Biochemist: The target is a thiaminase-2/PQQC domain-containing protein from a Chloroflexota bacterium, with this sequence: MASELEPALRFLEELERHHEPTLAAIRSHPFVTSVAEGNAPLKDLRSFAIAEYWYMRGGVKHFALSIANSPDLETQRFFHERLSGELEYLSRFRPFMEAVGLTDSEVSRQPPPSKAMNAVNYLFRLSVEGGPAEKAVAWYLVGRVFSDTCSAMRDGLAEHYGLSGEAVKYFDIPHVRSERFVNAVARLVTIYGLDQGRKDELEQVAAHILAYEKDFYDSMV

The starting design is a 67-residue minibinder: PLTPAQIRQLRRALRRAQQFVEEAEAQIEANGGGDSEENQSLRRVIRSSSRAIRKLRRALRKAAREQ

Predicted structure:
Amino acid sequence: MASELEPALRFLEELERHHEPTLAAIRSHPFVTSVAEGNAPLKDLRSFAIAEYWYMRGGVKHFALSIANSPDLETQRFFHERLSGELEYLSRFRPFMEAVGLTDSEVSRQPPPSKAMNAVNYLFRLSVEGGPAEKAVAWYLVGRVFSDTCSAMRDGLAEHYGLSGEAVKYFDIPHVRSERFVNAVARLVTIYGLDQGRKDELEQVAAHILAYEKDFYDSMV
Amino acid sequence: PLTPAQIRQLRRALRRAQQFVEEAEAQIEANGGGDSEENQSLRRVIRSSSRAIRKLRRALRKAAREQ
């Protein structure tokens, strides 16, 4: 099993290395650092809450479509687990929304700027037209971005804003770096993604999703 | 008893809760007052931040007595 997945695991590491400049730019993004340092005003935290809620609601639909469009049961199980996780994230996000004075009903009527929607709209496109490896790689990279930004923001919200407990639980996301998740992505890449033509397509997916993730954070400033 | 670092953190949290109230009040005023959805949302921030201020002040008073 481990040797079977090794080429895909190396490919994922190579993708991260190739795109490190964009990953680093997001990790040090002015919005992220403003929250981490206690300099983000209430208006910016409310803007983030609106955009994040819309992203997650779109993510639920993306995963539901991905289950329906999966070619086999293993791929369906992968996206079922992602759907379940996204629904859990929505539940965990509500206390943060409340801390900044927002309800689901209100946010549903307040669409974010178009840049904030680019990533989830691209994921929608992938749920219709993308293969299993493309979708898995996209979500893997979203997970890398999310892990980095949530760690920084959680510490800042607790230290500088006095938000604790349920209000910041959303930002604690250890499973996106878990061996179980990484191996699940590597399995789909192994089955659907390792010939050269598919690798070139996965490189394009990586470039696009990371640019759109940066757009999300750009839209907060 | 709380460490000096923990007390500084409580004081920072208190200042931020007070700042949230000020920011929300200023925005309500800039909106012309009234009962819009945005102003209702901002009033919820004022209420929740006011509760946080009371809790933080109690924690700081308790820490002061325990010094």

Where does it sit on the target?

Structural biologist: The structures and outcomes here all come from prediction, and none is measured experimentally. The site combines helices and loops in three stretches of the target: Gly38 to Arg46, Glu98 to Gln110, and Ala158 to Ala167. The binder's first helix runs from target Glu159 toward target Pro41 and Leu42, where binder Glu23 hydrogen bonds to the backbone. On the second helix, binder Val45 rests against target Leu42 and Val100, and binder Glu37 forms a salt bridge with target Arg109.

Biochemist: Let's compare each mutant with the best design so far, and call that the reference. What does F20A do?

Structural biologist: Binder Phe20, on the first helix, lies against target Leu42, Leu45 and Tyr161. The alanine mutant is predicted to bind far worse, and it has no reliable docked position. Removing the ring probably leaves this hydrophobic patch uncovered, since a methyl group cannot span it.

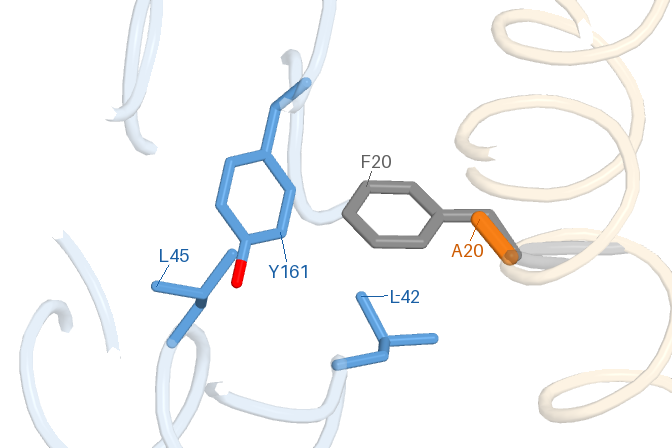
F20A, laid onto the earlier design's pose, near target Leu42, Leu45 and Tyr161, with the old side chain gray, the new one orange and target residues blue. Here and below, any dashes link polar atoms that lie close in one sampled model; the discussion ignores those that don't recur across predictions.

Biochemist: What about S48Y, on the second helix?

Structural biologist: Binder Ser48 only grazes target Ala99. With tyrosine there, the design is a better predicted binder. The ring lies against target Glu98 and Ala99, apparently covering helix surface that serine is too short to reach. This mutant becomes the reference.

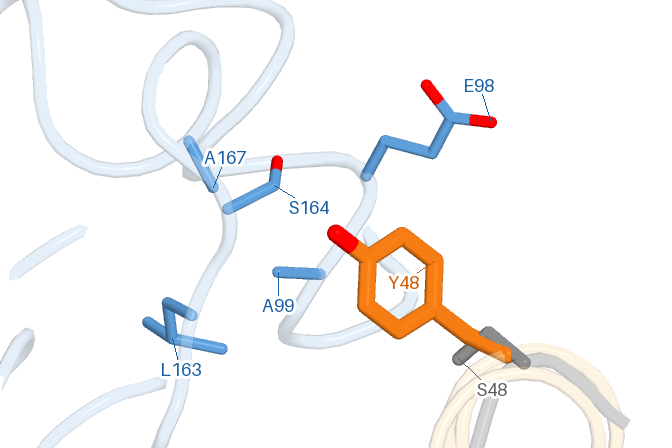
S48Y with target Glu98, Ala99 and Leu163.

Biochemist: And A24Q?

Structural biologist: Binder Ala24, on the first helix, makes faint contact with target Leu42. The substitution is predicted to weaken binding greatly. Glutamine hardly touches that leucine either, and the whole binder shifts. Binder Arg44 now leans on target Gly101 and Thr103, and binder Tyr48 on target Ala167. However, binder Gln9 and Arg12 lose their contacts with target Glu159, and binder Arg16 loses its hydrogen bond to target Gly38. I infer that there is too little room for a longer side chain, so we keep alanine.

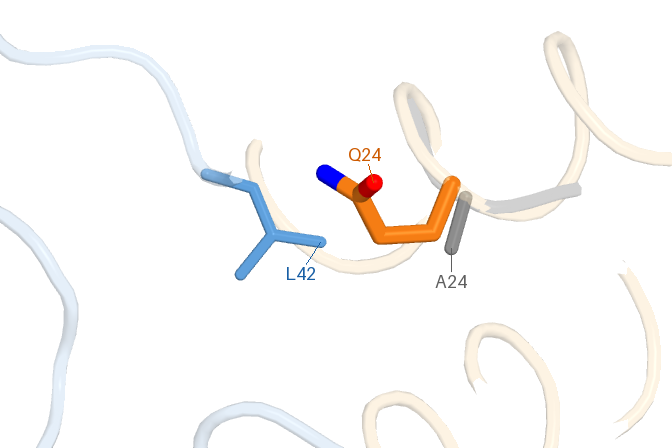
A24Q beside target Leu42, with the old binder laid onto the new pose.

Biochemist: How does R12M fare?

Structural biologist: Binder Arg12, also on the first helix, forms a salt bridge with target Glu159 and rests on His160. The predicted effect is negative. Methionine only brushes His160, and the salt bridge is gone. A long side chain seems insufficient here without the positive charge, and the reference stands.

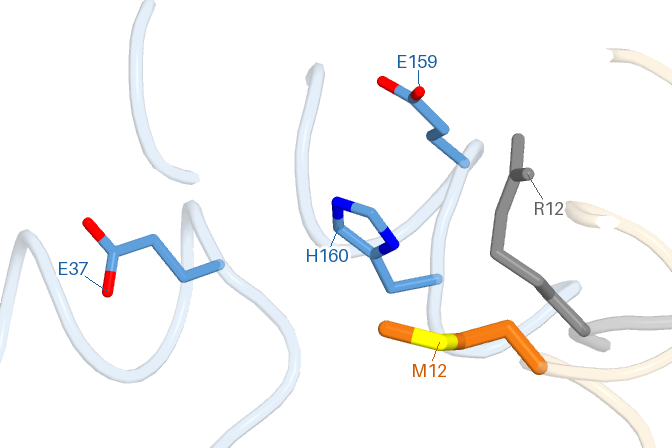
R12M with target Glu159 and His160.

Biochemist: Back at position 48, what happens with Y48V?

Structural biologist: The reference's Tyr48 covers target Glu98 and Ala99. The valine mutant is a much poorer predicted binder. Valine scarcely reaches either residue, while binder Gln9 loses its packing on target Glu159 and binder Ser41 its hydrogen bond to target Gly101. Hydrophobicity without reach is probably of little use here, and valine's branching also suits a helix less well.

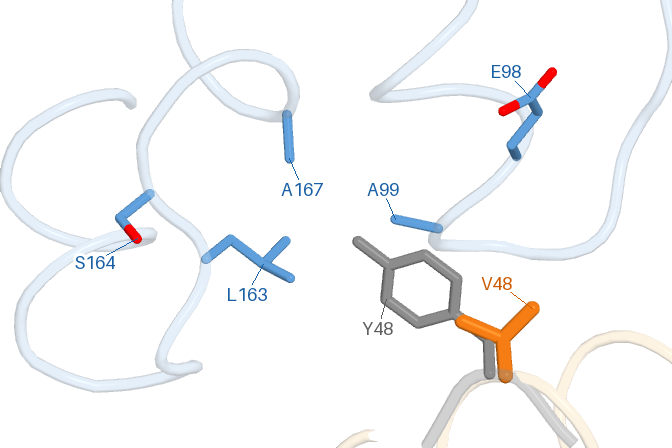
Y48V with target Glu98, Ala99 and Leu163.

Biochemist: Suppose R12T and R44A are made together.

Structural biologist: Binder Arg12 has its contacts with target Glu159 and His160. Binder Arg44, on the second helix, forms a salt bridge with target Glu106 and a hydrogen bond to the Gly101 backbone. The pair is expected to hurt binding badly, and no dependable pose emerges. Each helix gives up a charge pairing, which is a plausible cause, but I cannot divide the loss between the substitutions. Both arginines stay.

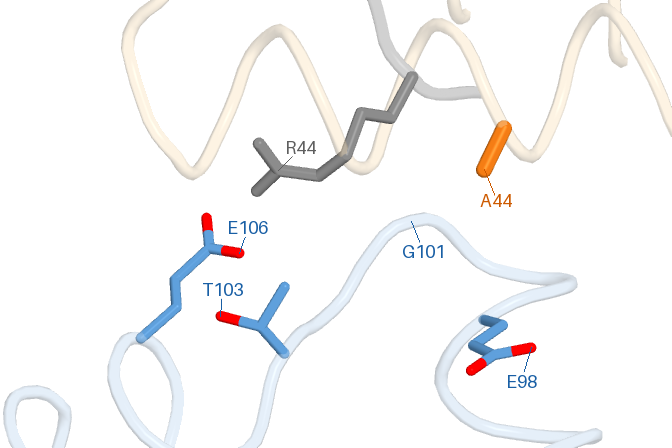
R44A, one of the two substitutions, with target Gly101, Thr103 and Glu106.

Biochemist: What does the prediction say about R16L?

Structural biologist: From the first helix, binder Arg16 hydrogen bonds to the backbone of target Gly38 and lies along Tyr161. The leucine mutant is predicted to bind much worse, with its placement left uncertain. Leucine offers a nonpolar surface, but its side chain is shorter and cannot donate a hydrogen bond. Arginine probably suits this spot because it can pack and also reach the loop's backbone.

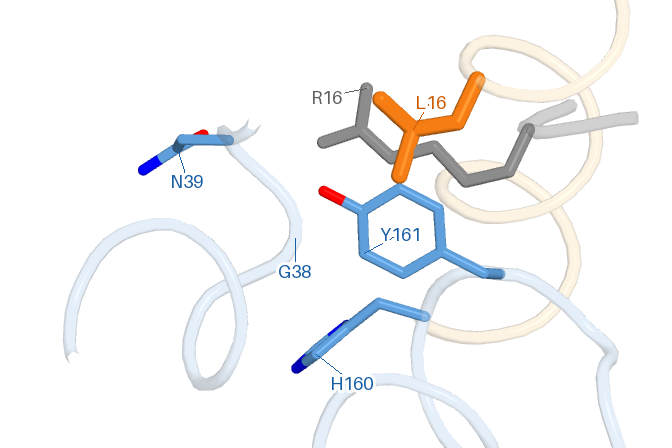
R16L with target Gly38, His160 and Tyr161.

Biochemist: And Q9R combined with Y48V?

Structural biologist: In the reference, binder Gln9 on the first helix hydrogen bonds to the backbone of target Ala158 and touches Glu159, while binder Tyr48 lies on target Glu98 and Ala99. This mutant is a poorer predicted binder. Arg9 makes a salt bridge with target Glu159, and Val48 just skims target Glu98. The loss is smaller than with Y48V alone, which suggests that the new salt bridge partly compensates. That does not tell us how Arg9 would do alongside Tyr48, and neither substitution is kept.

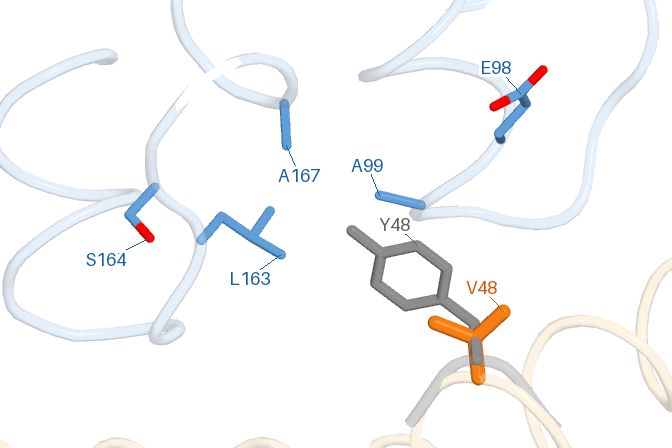
Y48V, made here together with Q9R, near target Glu98 and Ala99.

Biochemist: What about Y48H with S50T?

Structural biologist: Binder Tyr48 meets target Glu98 and Ala99, whereas binder Ser50, on the same helix, has no lasting contact with the target. Together the substitutions are predicted to weaken binding. His48 still packs against Ala99 but no longer against Glu98, and Thr50 makes no consistent contact either. The smaller ring is a likely cause, although an effect of threonine on the helix cannot be excluded. The reference is unchanged.

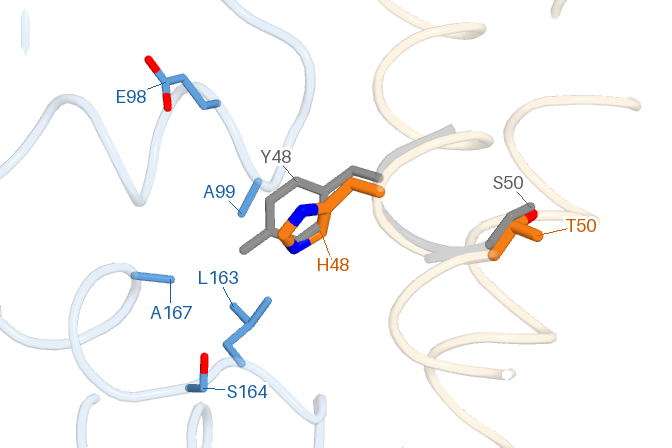
Y48H and S50T, with target Glu98, Ala99 and Leu163.

Biochemist: On the first helix, what does A13V do?

Structural biologist: Binder Ala13 is just within reach of target His160, Tyr161 and Gly162. Predicted binding is about the same with valine. It settles against Gly162, and binder Gln9 trades its packing on target Glu159 for a hydrogen bond to that residue's backbone. The extra bulk seems to fit but to add too little contact to matter, so the reference keeps alanine.

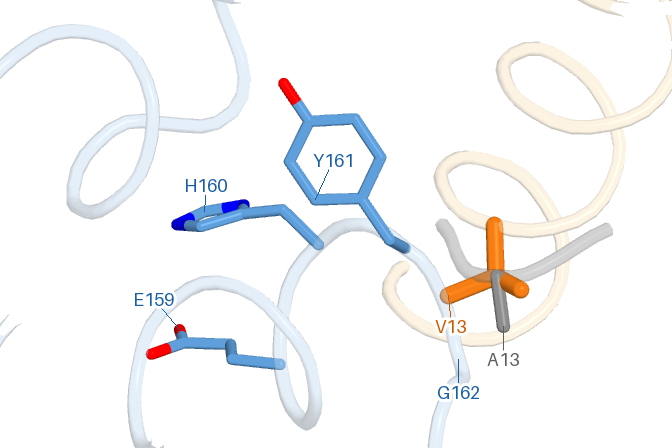
A13V with target His160, Tyr161 and Gly162.

Biochemist: How about S41E?

Structural biologist: Binder Ser41, on the second helix, hydrogen bonds to target Arg46 and the backbone of Gly101. The predicted effect is strongly negative, and the binder cannot be placed with confidence. Glutamate might seem a natural partner for Arg46, but target Glu106 is also nearby, and a glutamate side chain cannot donate a hydrogen bond to a backbone carbonyl. Repulsion and the missing donor could both contribute.

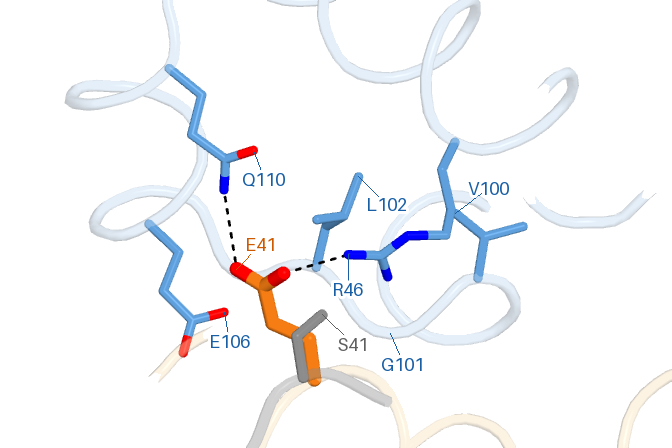
S41E with target Arg46, Gly101 and Glu106.

Biochemist: And Y48F?

Structural biologist: This removes only the hydroxyl from binder Tyr48, which rests on target Glu98 and Ala99. The mutant is predicted to bind worse. Phenylalanine keeps the packing on Ala99 and loses that on Glu98. The hydroxyl may add reach or help position the ring, but no hydrogen bond from it appears, so the contacts give only a partial explanation. Tyrosine stays.

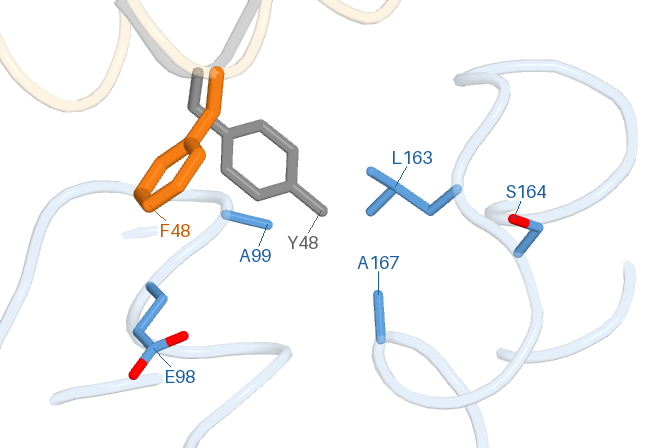
Y48F with target Glu98, Ala99 and Leu163.

Biochemist: What happens with L42E in the binder?

Structural biologist: The binder's Leu42, on its second helix, lightly touches the target's own Leu42 and Arg46. Glutamate is expected to hurt binding severely, and it yields no trustworthy pose. Such faint contacts do not explain so large a loss. Perhaps a charge is poorly tolerated beside the hydrophobic patch, or the leucine supports the binder's own fold.

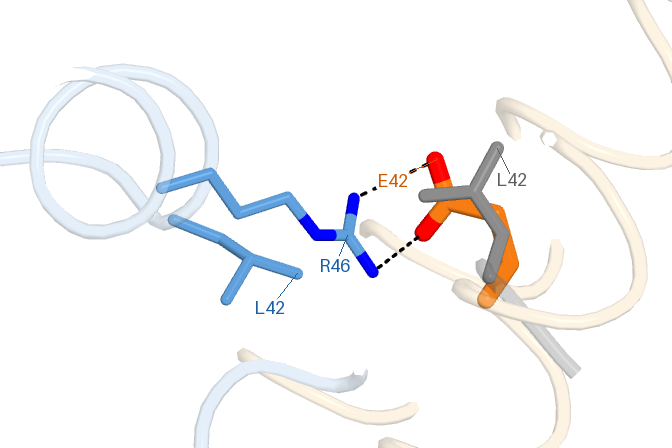
Binder L42E with target Leu42 and Arg46.

Biochemist: What about S41Q together with S49Y?

Structural biologist: Binder Ser41 has its hydrogen bonds to target Arg46 and Gly101, and binder Ser49, two helical turns along, has no stable target contact. The pair is predicted to strengthen binding. Gln41 hydrogen bonds to target Arg46, Glu106 and Gln110, and it packs against Arg46, Gly101, Leu102 and Glu106. Tyr49 hydrogen bonds to the backbone of target Ala99 and touches Leu163. Binder Phe20 also gains contact with target Pro41.

Glutamine is about the size of glutamate, but its neutral amide both donates and accepts hydrogen bonds, which probably suits these mixed charges. Neither substitution appears alone, so the credit belongs to the pair. Both go into the new reference.

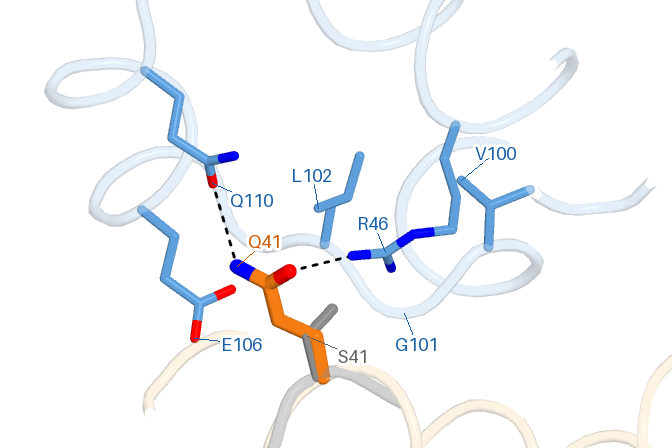
S41Q, made together with S49Y, near target Arg46, Glu106 and Gln110.

Biochemist: On that reference, what does A13I do?

Structural biologist: Binder Ala13 still only grazes target His160, Tyr161 and Gly162. The isoleucine mutant is a better predicted binder. Ile13 packs against all of them, although binder Gln9 loses its packing on target Glu159. Isoleucine's additional carbon probably lets it fill space that valine leaves open, with the caveat that valine was in an earlier reference. This substitution is carried forward.

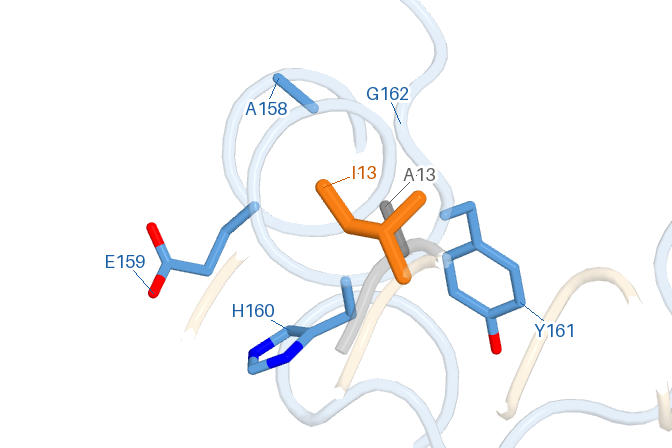
A13I with target His160, Tyr161 and Gly162.

Biochemist: Which design comes out best overall?

Structural biologist: The one carrying A13I, S41Q, S48Y and S49Y. It is predicted to bind far better than the starting design, and its interface is modelled with confidence. Its sequence is: PLTPAQIRQLRRILRRAQQFVEEAEAQIEANGGGDSEENQQLRRVIRYYSRAIRKLRRALRKAAREQ

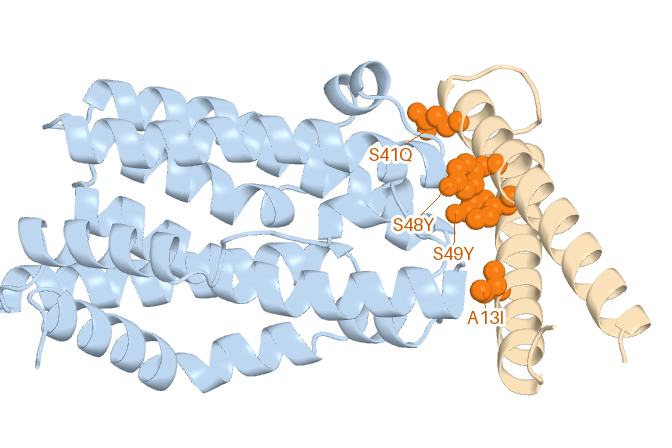
The final complex, with the target pale blue, the binder pale orange and the side chains that differ from the start shown as orange spheres.

Biochemist: So what does this target want from a binder?

Structural biologist: On the binder's first helix, the predictions favor a large hydrophobic ring, Phe20, over target Pro41, Leu42, Leu45 and Tyr161, with Ile13 filling the space by target His160 to Gly162. They also favor arginine at 12 to pair with target Glu159, and at 16 to reach the target's Gly38 backbone.

On the second helix, they favor tyrosine at 48 against target Glu98, Ala99 and, in the final model, Leu163. As a pair, they favor neutral, polar Gln41 among target Arg46, Glu106 and Gln110, and Tyr49 bonding to the target's Ala99 backbone. Binder Arg44 keeps its salt bridge to target Glu106, though its separate contribution is unknown. Binder Glu23, Glu37 and Val45 also stay in the interface, but no mutant probes them.

The predictions argue against stripping the ring from position 20, shortening Tyr48, replacing those arginines with uncharged residues, crowding position 24 with glutamine, and putting glutamate at binder position 41 or 42.